How does a small protein grip a surface that is both oily and charged? On the putative DNA polymerase III epsilon chain from Nitrococcus mobilis, the site in question mixed nonpolar side chains with acids, bases and exposed backbone. Covering nonpolar surface releases water, but covering a polar group is costly unless it finds a new partner.

The target sequence: MNTYLALEAVVVGDDPTTSRVVEIGCVEMHDDHPTGRSFHSYANPGRDLDVAALQAKGLSTEALADKPRFGDIAYGLICVIRDRPVLVLDAERVSAIEREMARVVEQLKPAGWSGEYRLDQVCELSVLSQIGQAMGQEDTSIEGFCKQYVLAAPQRAGGSLAVARFTGNLWQSMLPEYHKWQAKHS

The starting binder, a 66-residue miniprotein: MKKRFKVVVGDVEFEFEEEGNPSFFTFMAHAQENEEIYRKILKYFAKNPEVAEELYQKFKKMEEEQ

Backbone model:
Amino acid sequence: MNTYLALEAVVVGDDPTTSRVVEIGCVEMHDDHPTGRSFHSYANPGRDLDVAALQAKGLSTEALADKPRFGDIAYGLICVIRDRPVLVLDAERVSAIEREMARVVEQLKPAGWSGEYRLDQVCELSVLSQIGQAMGQEDTSIEGFCKQYVLAAPQRAGGSLAVARFTGNLWQSMLPEYHKWQAKHS
Amino acid sequence: MKKRFKVVVGDVEFEFEEEGNPSFFTFMAHAQENEEIYRKILKYFAKNPEVAEELYQKFKKMEEEQ
């Protein structure tokens, strides 16, 4: 009934004033299953980032140098994700994307965007944890969900799409139980 | 039954097939299969954001008419 996006962004740097988004992956979901469509883009930060931090994400300065700048992908990305609910493991991924959009705000204004870009419909892991707790699950961490639903943990080597797929698979696994729980408590 | 859709972005002409009316996401997912086409489309949208907006609204309208 609903189409939504499972989304992950790879962010390099812990300080929000200097951190950069270098990779974005989205998996399209319809109700409780993936549609088979995905969207992926690297983003060239336009400056050198810490080599060890990049290597920890499976990336390098050289690999990113040939990729589009965030300003080049911004309009396409907005159109891909707008008006769709977004499911993420960490709301900071959305915040990082919003900060990147703010950096290129002058390029966004001609498309009808004004002021600060913001995603309105974001569901993150803490919300899924609350749902699991309401349904009586004992361990609602990622590890707990993986055991409960027999899911493989997200693999860093698979990049943003692997994490996005995991995120969608988790919700897909929870949804039938959640619907049954809602029906009993409606 | 698949339908064929043609999208023109600047000097790029791109065709794909879908069984229902595609969304903007569907269009970009297909375009992404050819890196050269994908990058030309991205660069064109960056320089002509109103074109991206028009195309988004066109797909949205088509989707709503299903």

All structures and outcomes here were computed, and none has been checked by experiment. Each design was built on the best so far, called the reference. Mutations always belong to the binder, and the residues they touch to the target.

## Design 1

We began with Phe24Pro, Tyr38Phe and Pro49Met. Phe24 had rested on the target's Cys79 and Val80, Tyr38 on Phe39, and Pro49 on Tyr75, Pro110 and Ala111. Modeled together, these mutations appeared to impair binding severely. No reliable complex emerged. Proline may have disturbed the first helix, but any of the changes could have contributed.

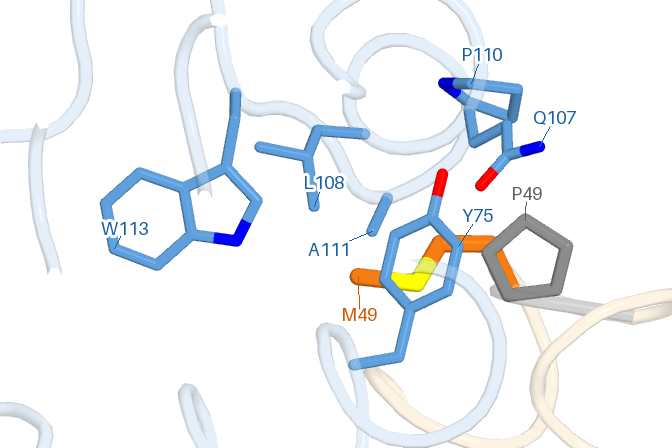
Pro49Met overlaid on the reference pose near Tyr75, Pro110 and Ala111, with the old side chain gray, the new one orange and target residues blue. These views use one predicted model apiece and draw its polar contacts as dashes; a bond that most other predictions lack is treated as absent in the text.

## Design 2

Ala52Ile enlarged a third-helix residue that touched the target's Tyr75. It likely made the binder neither tighter nor looser. Isoleucine also reached Cys79, but second-helix contacts with Asp66, Asp72 and Ile73 disappeared, perhaps canceling the gain. Alanine stayed.

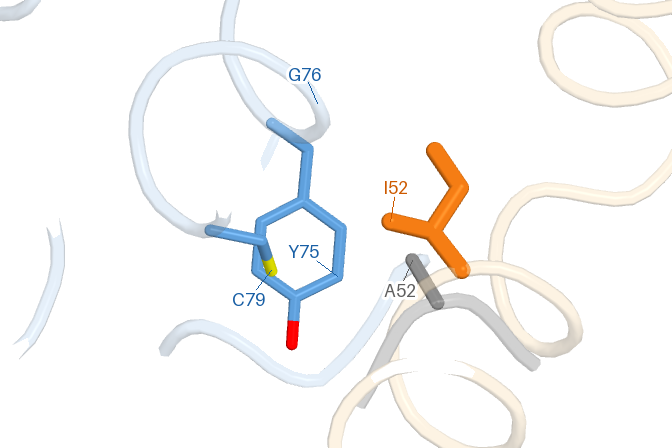
Ala52Ile beside the target's Tyr75 and Cys79.

## Design 3

Pro49Met came alone this time, replacing the proline against Tyr75, Pro110 and Ala111. Predicted affinity held steady. Methionine traded Pro110 for Gln107 and Leu108, apparently an even exchange, and was not kept. This suggested that the first design had suffered from its other mutations, or from the combination.

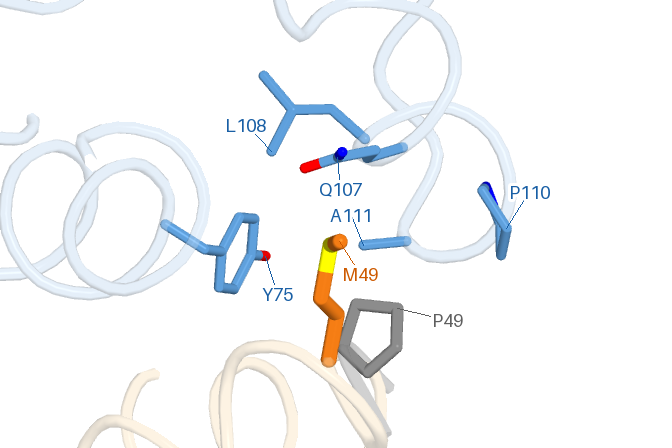
Pro49Met among the target's Tyr75, Gln107, Leu108 and Ala111.

## Design 4

Gln32Leu removed a first-helix amide that lay against the target's Phe39 and His40 and hydrogen-bonded to the His40 backbone. The binder was then expected to hold on more loosely than the reference. Leucine preserved the packing but could not make the hydrogen bond, which probably explained the loss.

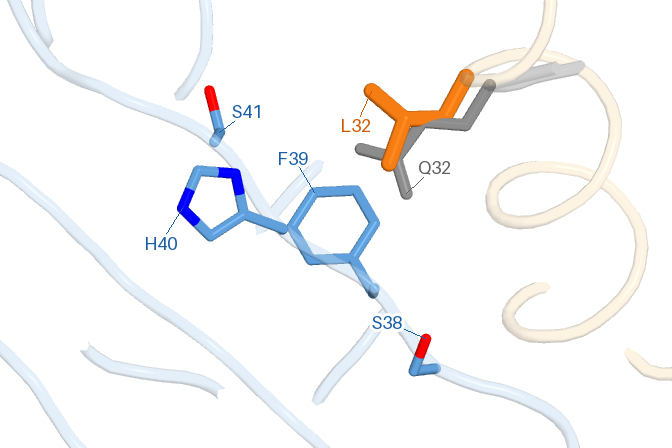
Gln32Leu beside the target's Phe39 and His40.

## Design 5

Tyr56His shrank a third-helix ring that leaned on Cys79 and Arg82 and hydrogen-bonded to Asp83. The resulting complex was likely about as tight as before. Histidine hydrogen-bonded instead to Arg82 and the Cys79 backbone, so either polar ring seemed to serve. Tyrosine remained.

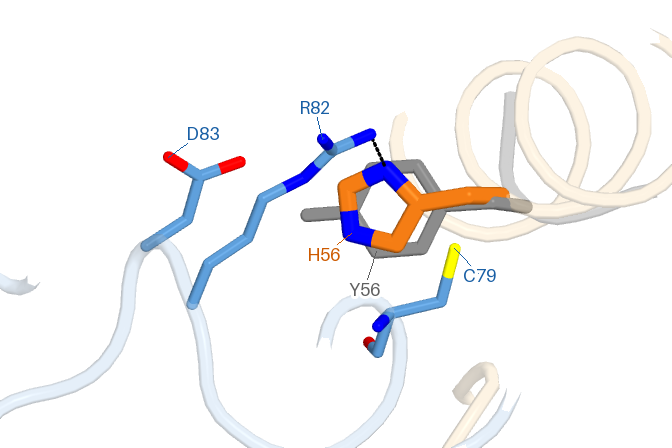
Tyr56His near the target's Cys79, Arg82 and Asp83.

## Design 6

Next came Glu18Tyr, Thr26Glu and Pro49Ser. Glu18, on a strand, had formed a salt bridge with the target's Arg37, Thr26 had touched that same arginine, and Pro49 had sat against Tyr75, Pro110 and Ala111. The prediction: a worse binder.

Tyr18 only grazed Arg37, Glu26 took over the salt bridge, and Ser49 bonded to the Gln107 backbone. Elsewhere, polar links to Asp83 and Arg84 vanished. Those losses may have outweighed the gains, though no single mutation could be blamed.

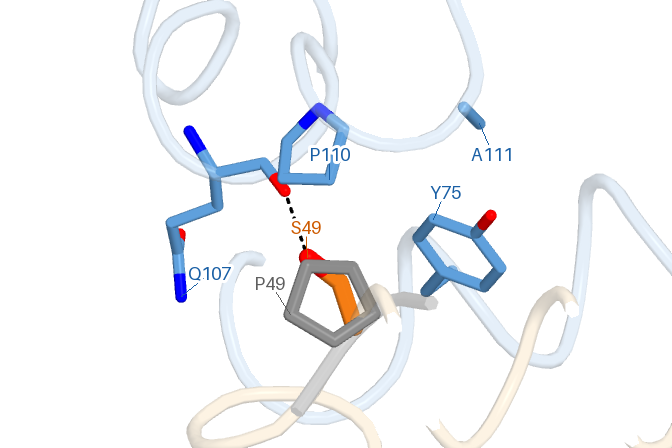
Pro49Ser near the target's Tyr75, Gln107 and Pro110.

## Design 7

Phe25Asp replaced a first-helix ring nestled among the target's Leu5, Cys26, Glu28, Arg37, Ser38, Phe39 and Val80. In the model, it appeared to weaken binding drastically. Aspartate retained Val80 and paired with Arg84, but abandoned the rest of the pocket and brought negative charge near Glu28. A salt bridge was apparently poor compensation for a buried ring.

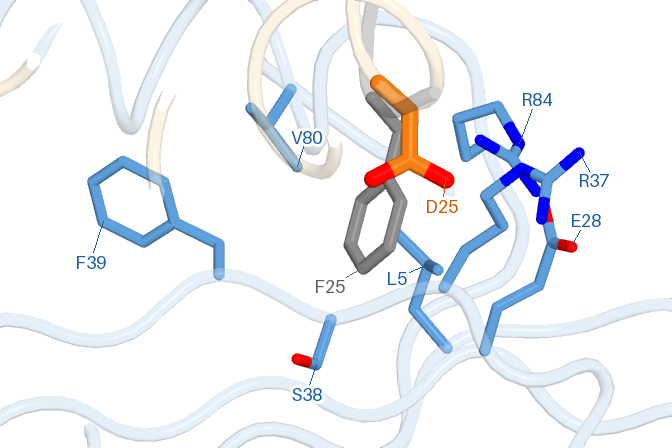
Phe25Asp amid the target's Leu5, Glu28, Phe39, Val80 and Arg84.

## Design 8

Thr26Glu returned with Tyr38Arg and Leu42Phe, replacing residues that touched Arg37, Phe39 and Ile73, respectively. The trio likely made a looser binder than the reference. Arg38 bonded to the His40 backbone, and Phe42 spread across Phe39, Ile73 and Gly76. Glu26 paired with Arg37 but also approached the target's Glu28. That repulsion, or the loss of the tyrosine's packing, might have been responsible.

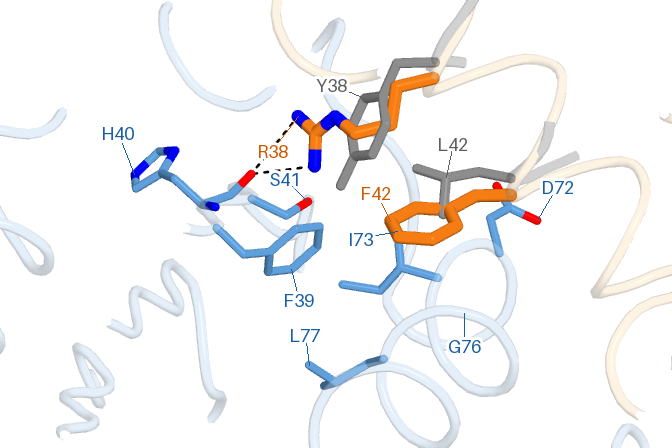
Leu42Phe and Tyr38Arg near the target's Phe39, His40 and Ile73.

## Design 9

Ala29Ser, Gln32Asn and Arg39Glu arrived together. Ala29 had only brushed Arg37 and Ser38, while Gln32 had packed against Phe39 and His40 and bonded to the His40 backbone. Arg39 had bonded to the Asp66 backbone, close to the like charge of Lys67. With these mutations, computed affinity rose, and this design became the reference.

Ser29 added a hydrogen bond to the Ser38 backbone, Asn32 kept the one to His40, and Glu39 settled against Pro68. The binder's Glu35 now paired with Lys67, and its Lys43 touched Asp72. Extra backbone bonding and relief of repulsion were both plausible causes, but the mutations shared the credit.

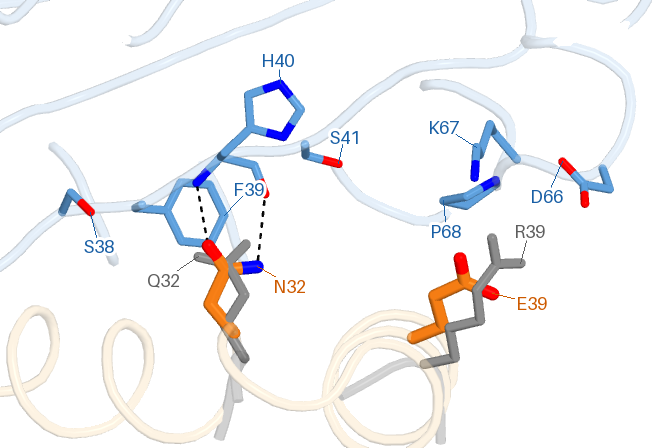
Gln32Asn and Arg39Glu near the target's His40, Asp66, Lys67 and Pro68.

## Design 10

Ser29Ala, Asn32Leu and Ala52Leu altered the side chains bonded to the Ser38 and His40 backbone, plus an alanine skimming Tyr75 and Cys79. The binder was predicted to hold on far more loosely, and found no convincing placement. Neither new residue at 29 or 32 could make its predecessor's hydrogen bond, a likely cause, although Leu52 may have contributed.

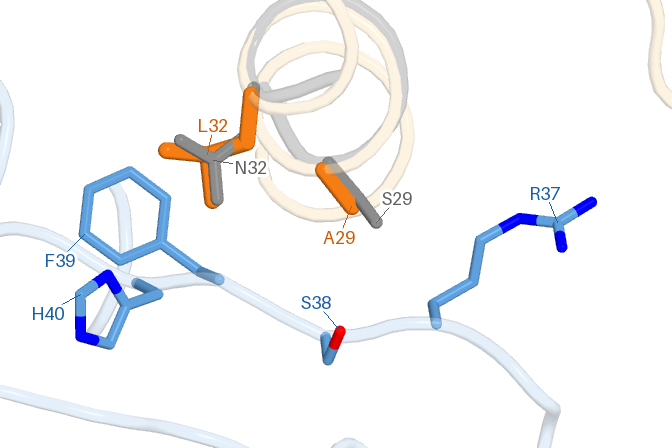
Asn32Leu and Ser29Ala overlaid on the reference pose beside the target's Ser38 and His40.

## Design 11

Phe25His, Met28Arg and Tyr56Trp changed the ring in the Leu5 pocket, the methionine covering Phe39 and Val80, and the tyrosine bonded to Asp83. The complex was likely much looser than with the reference. Its geometry was too uncertain to read, but placing polar groups on nonpolar surface at 25 and 28 was a reasonable suspect.

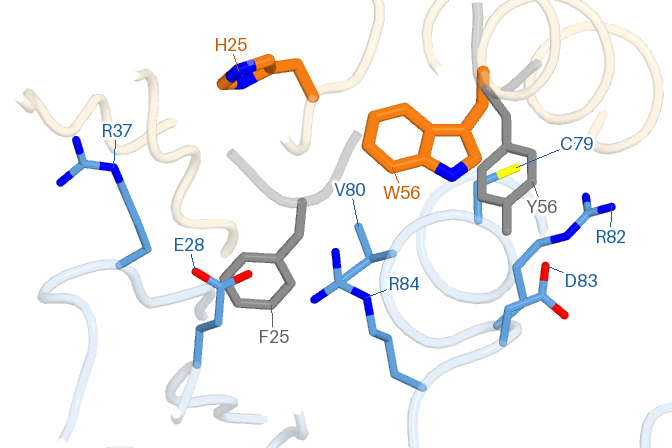
Phe25His and Tyr56Trp overlaid on the reference pose near the target's Glu28, Val80 and Asp83.

## Design 12

We then met Glu18Asp, Ser23Thr and Glu39Ile. Glu18 had paired with Arg37, Ser23 had hydrogen-bonded from its loop to Arg84, and Glu39 had touched Pro68. The computed result: a much worse binder. With no trustworthy pose to inspect, the size of the drop went unexplained.

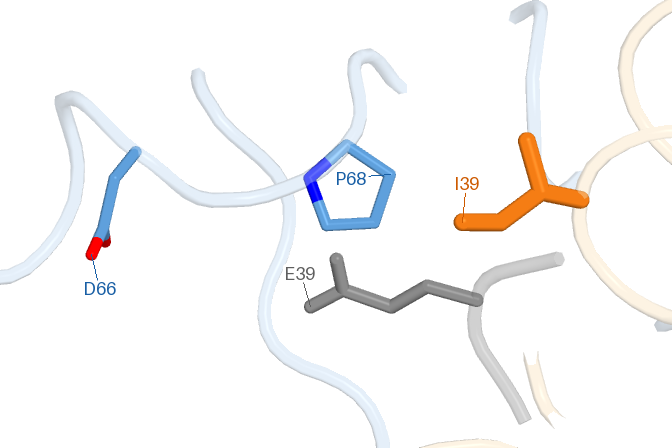
Glu39Ile overlaid on the reference pose near the target's Asp66 and Pro68.

## Design 13

Ser23Gln, Asn32Leu and Glu35Asp replaced the partners of Arg84, the His40 backbone and Lys67. As modeled, they appeared to damage binding badly, leaving no clear arrangement. Leucine again removed the hydrogen bond at 32, and the other changes may have mismatched the distances to their partners.

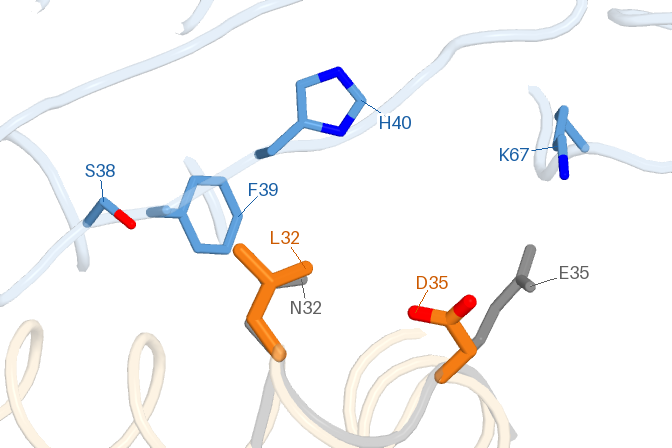
Asn32Leu and Glu35Asp overlaid on the reference pose near the target's His40 and Lys67.

## Design 14

Asn32Met, Tyr56Glu and Glu63Asp changed the amide at His40, the ring by Cys79 and Asp83, and an acid that had paired with Arg84. They likely made the binder far looser. No dependable complex was obtained, but methionine lacked the amide, and Glu56 could have repelled Asp83.

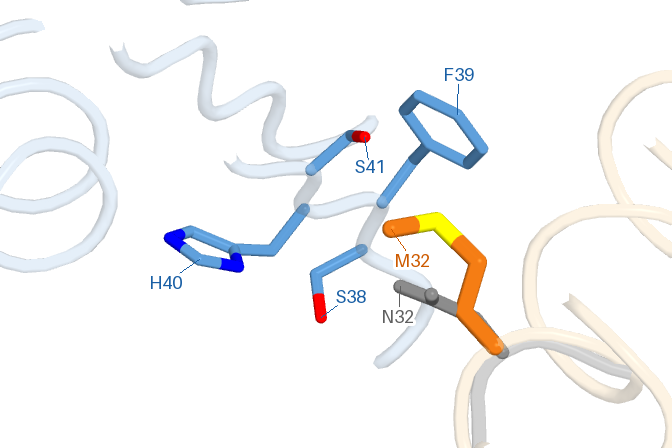
Asn32Met overlaid on the reference pose beside the target's Phe39 and His40.

## Design 15

Phe24Ala, Phe25His and Glu53Asp altered the neighboring rings on Val80, along with a glutamate bonded to Tyr75 and Arg82. Expected affinity fell steeply, and the binder's position became uncertain. Losing nonpolar bulk at both rings probably mattered, though the shortened acid could not be excluded.

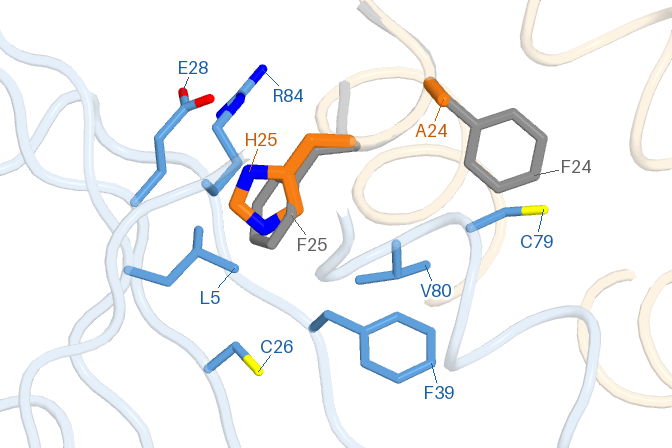
Phe25His and Phe24Ala overlaid on the reference pose near the target's Leu5, Cys79 and Val80.

## Design 16

Phe24Leu changed only the ring spanning the target's Cys79 and Val80. Afterward, the binder was predicted to grip more loosely than the reference. Leucine touched Cys79 but missed Val80, suggesting that this position needed breadth as well as nonpolar character.

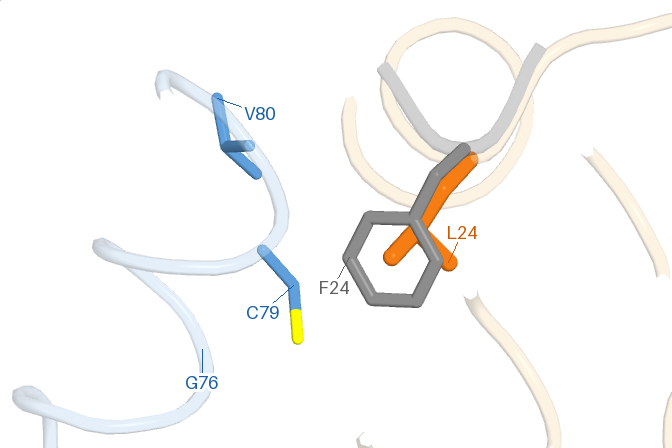
Phe24Leu beside the target's Cys79 and Val80.

## Design 17

Lys43Arg exchanged one base for another in the second helix, where lysine had merely touched the target's Asp72. This complex was likely tighter, and the mutation was carried forward. Arginine formed a salt bridge with Asp72 and lay against Pro68, while the binder's Leu42 gained contact with Phe39. The broad guanidinium group presumably met the acid more readily than lysine's amine had.

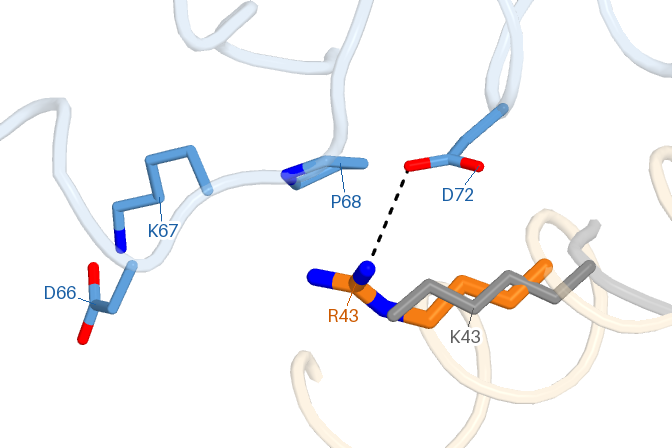
Lys43Arg near the target's Pro68 and Asp72.

## Design 18

Met28Gln put an amide in place of the first-helix methionine covering the target's Phe39 and Val80. The modeled outcome: a far worse binder. No credible pose remained. Since the side chains are similar in size, the likely problem was polarity against a nonpolar patch.

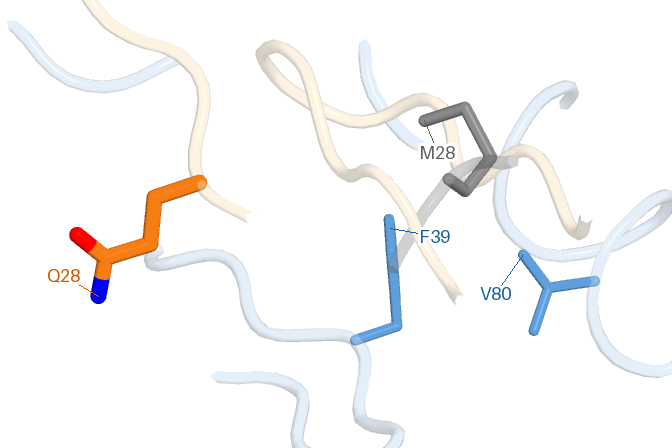
Met28Gln overlaid on the reference pose beside the target's Phe39 and Val80.

The best design overall was design 17, which carried Ala29Ser, Gln32Asn, Arg39Glu and Lys43Arg and was predicted to bind better than the start.

Its sequence: MKKRFKVVVGDVEFEFEEEGNPSFFTFMSHANENEEIYEKILRYFAKNPEVAEELYQKFKKMEEEQ

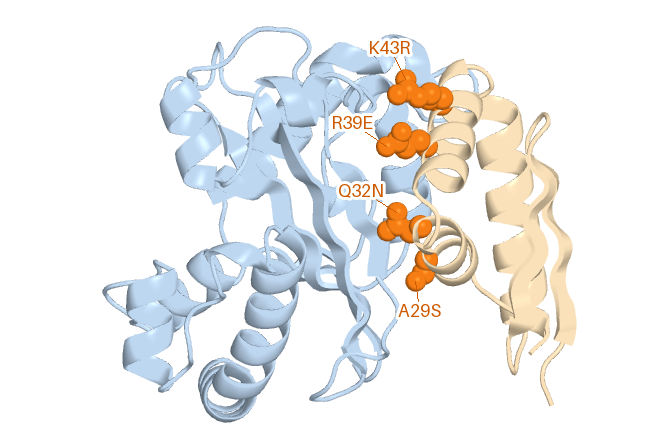
The final complex, with the target pale blue, the binder pale orange and the mutated side chains as orange spheres.

So what did this target want? The predictions favored a nonpolar center on the binder's first helix: Phe24 across the target's Cys79 and Val80, Phe25 in the pocket by Leu5, and Met28 over Phe39 and Val80. Beside it, they favored an amide at 32 bonding to the His40 backbone. Ser29, bonded to the Ser38 backbone, and Glu39, replacing a positive charge near Lys67, had support only as part of a group.

Around the rim, the predictions favored arginine at 43 against Asp72. The final binder also paired Glu18 with Arg37, Glu35 with Lys67, Glu53 with Arg82 and Lys60 with Asp83, though none of these pairs was tested alone. Positions 49, 52 and 56 each tolerated a substitution without predicted gain. The changes to avoid, by these predictions, were shrinking the ring at 24, putting charge or polarity at 25 or 28, and giving up the hydrogen bond at 32.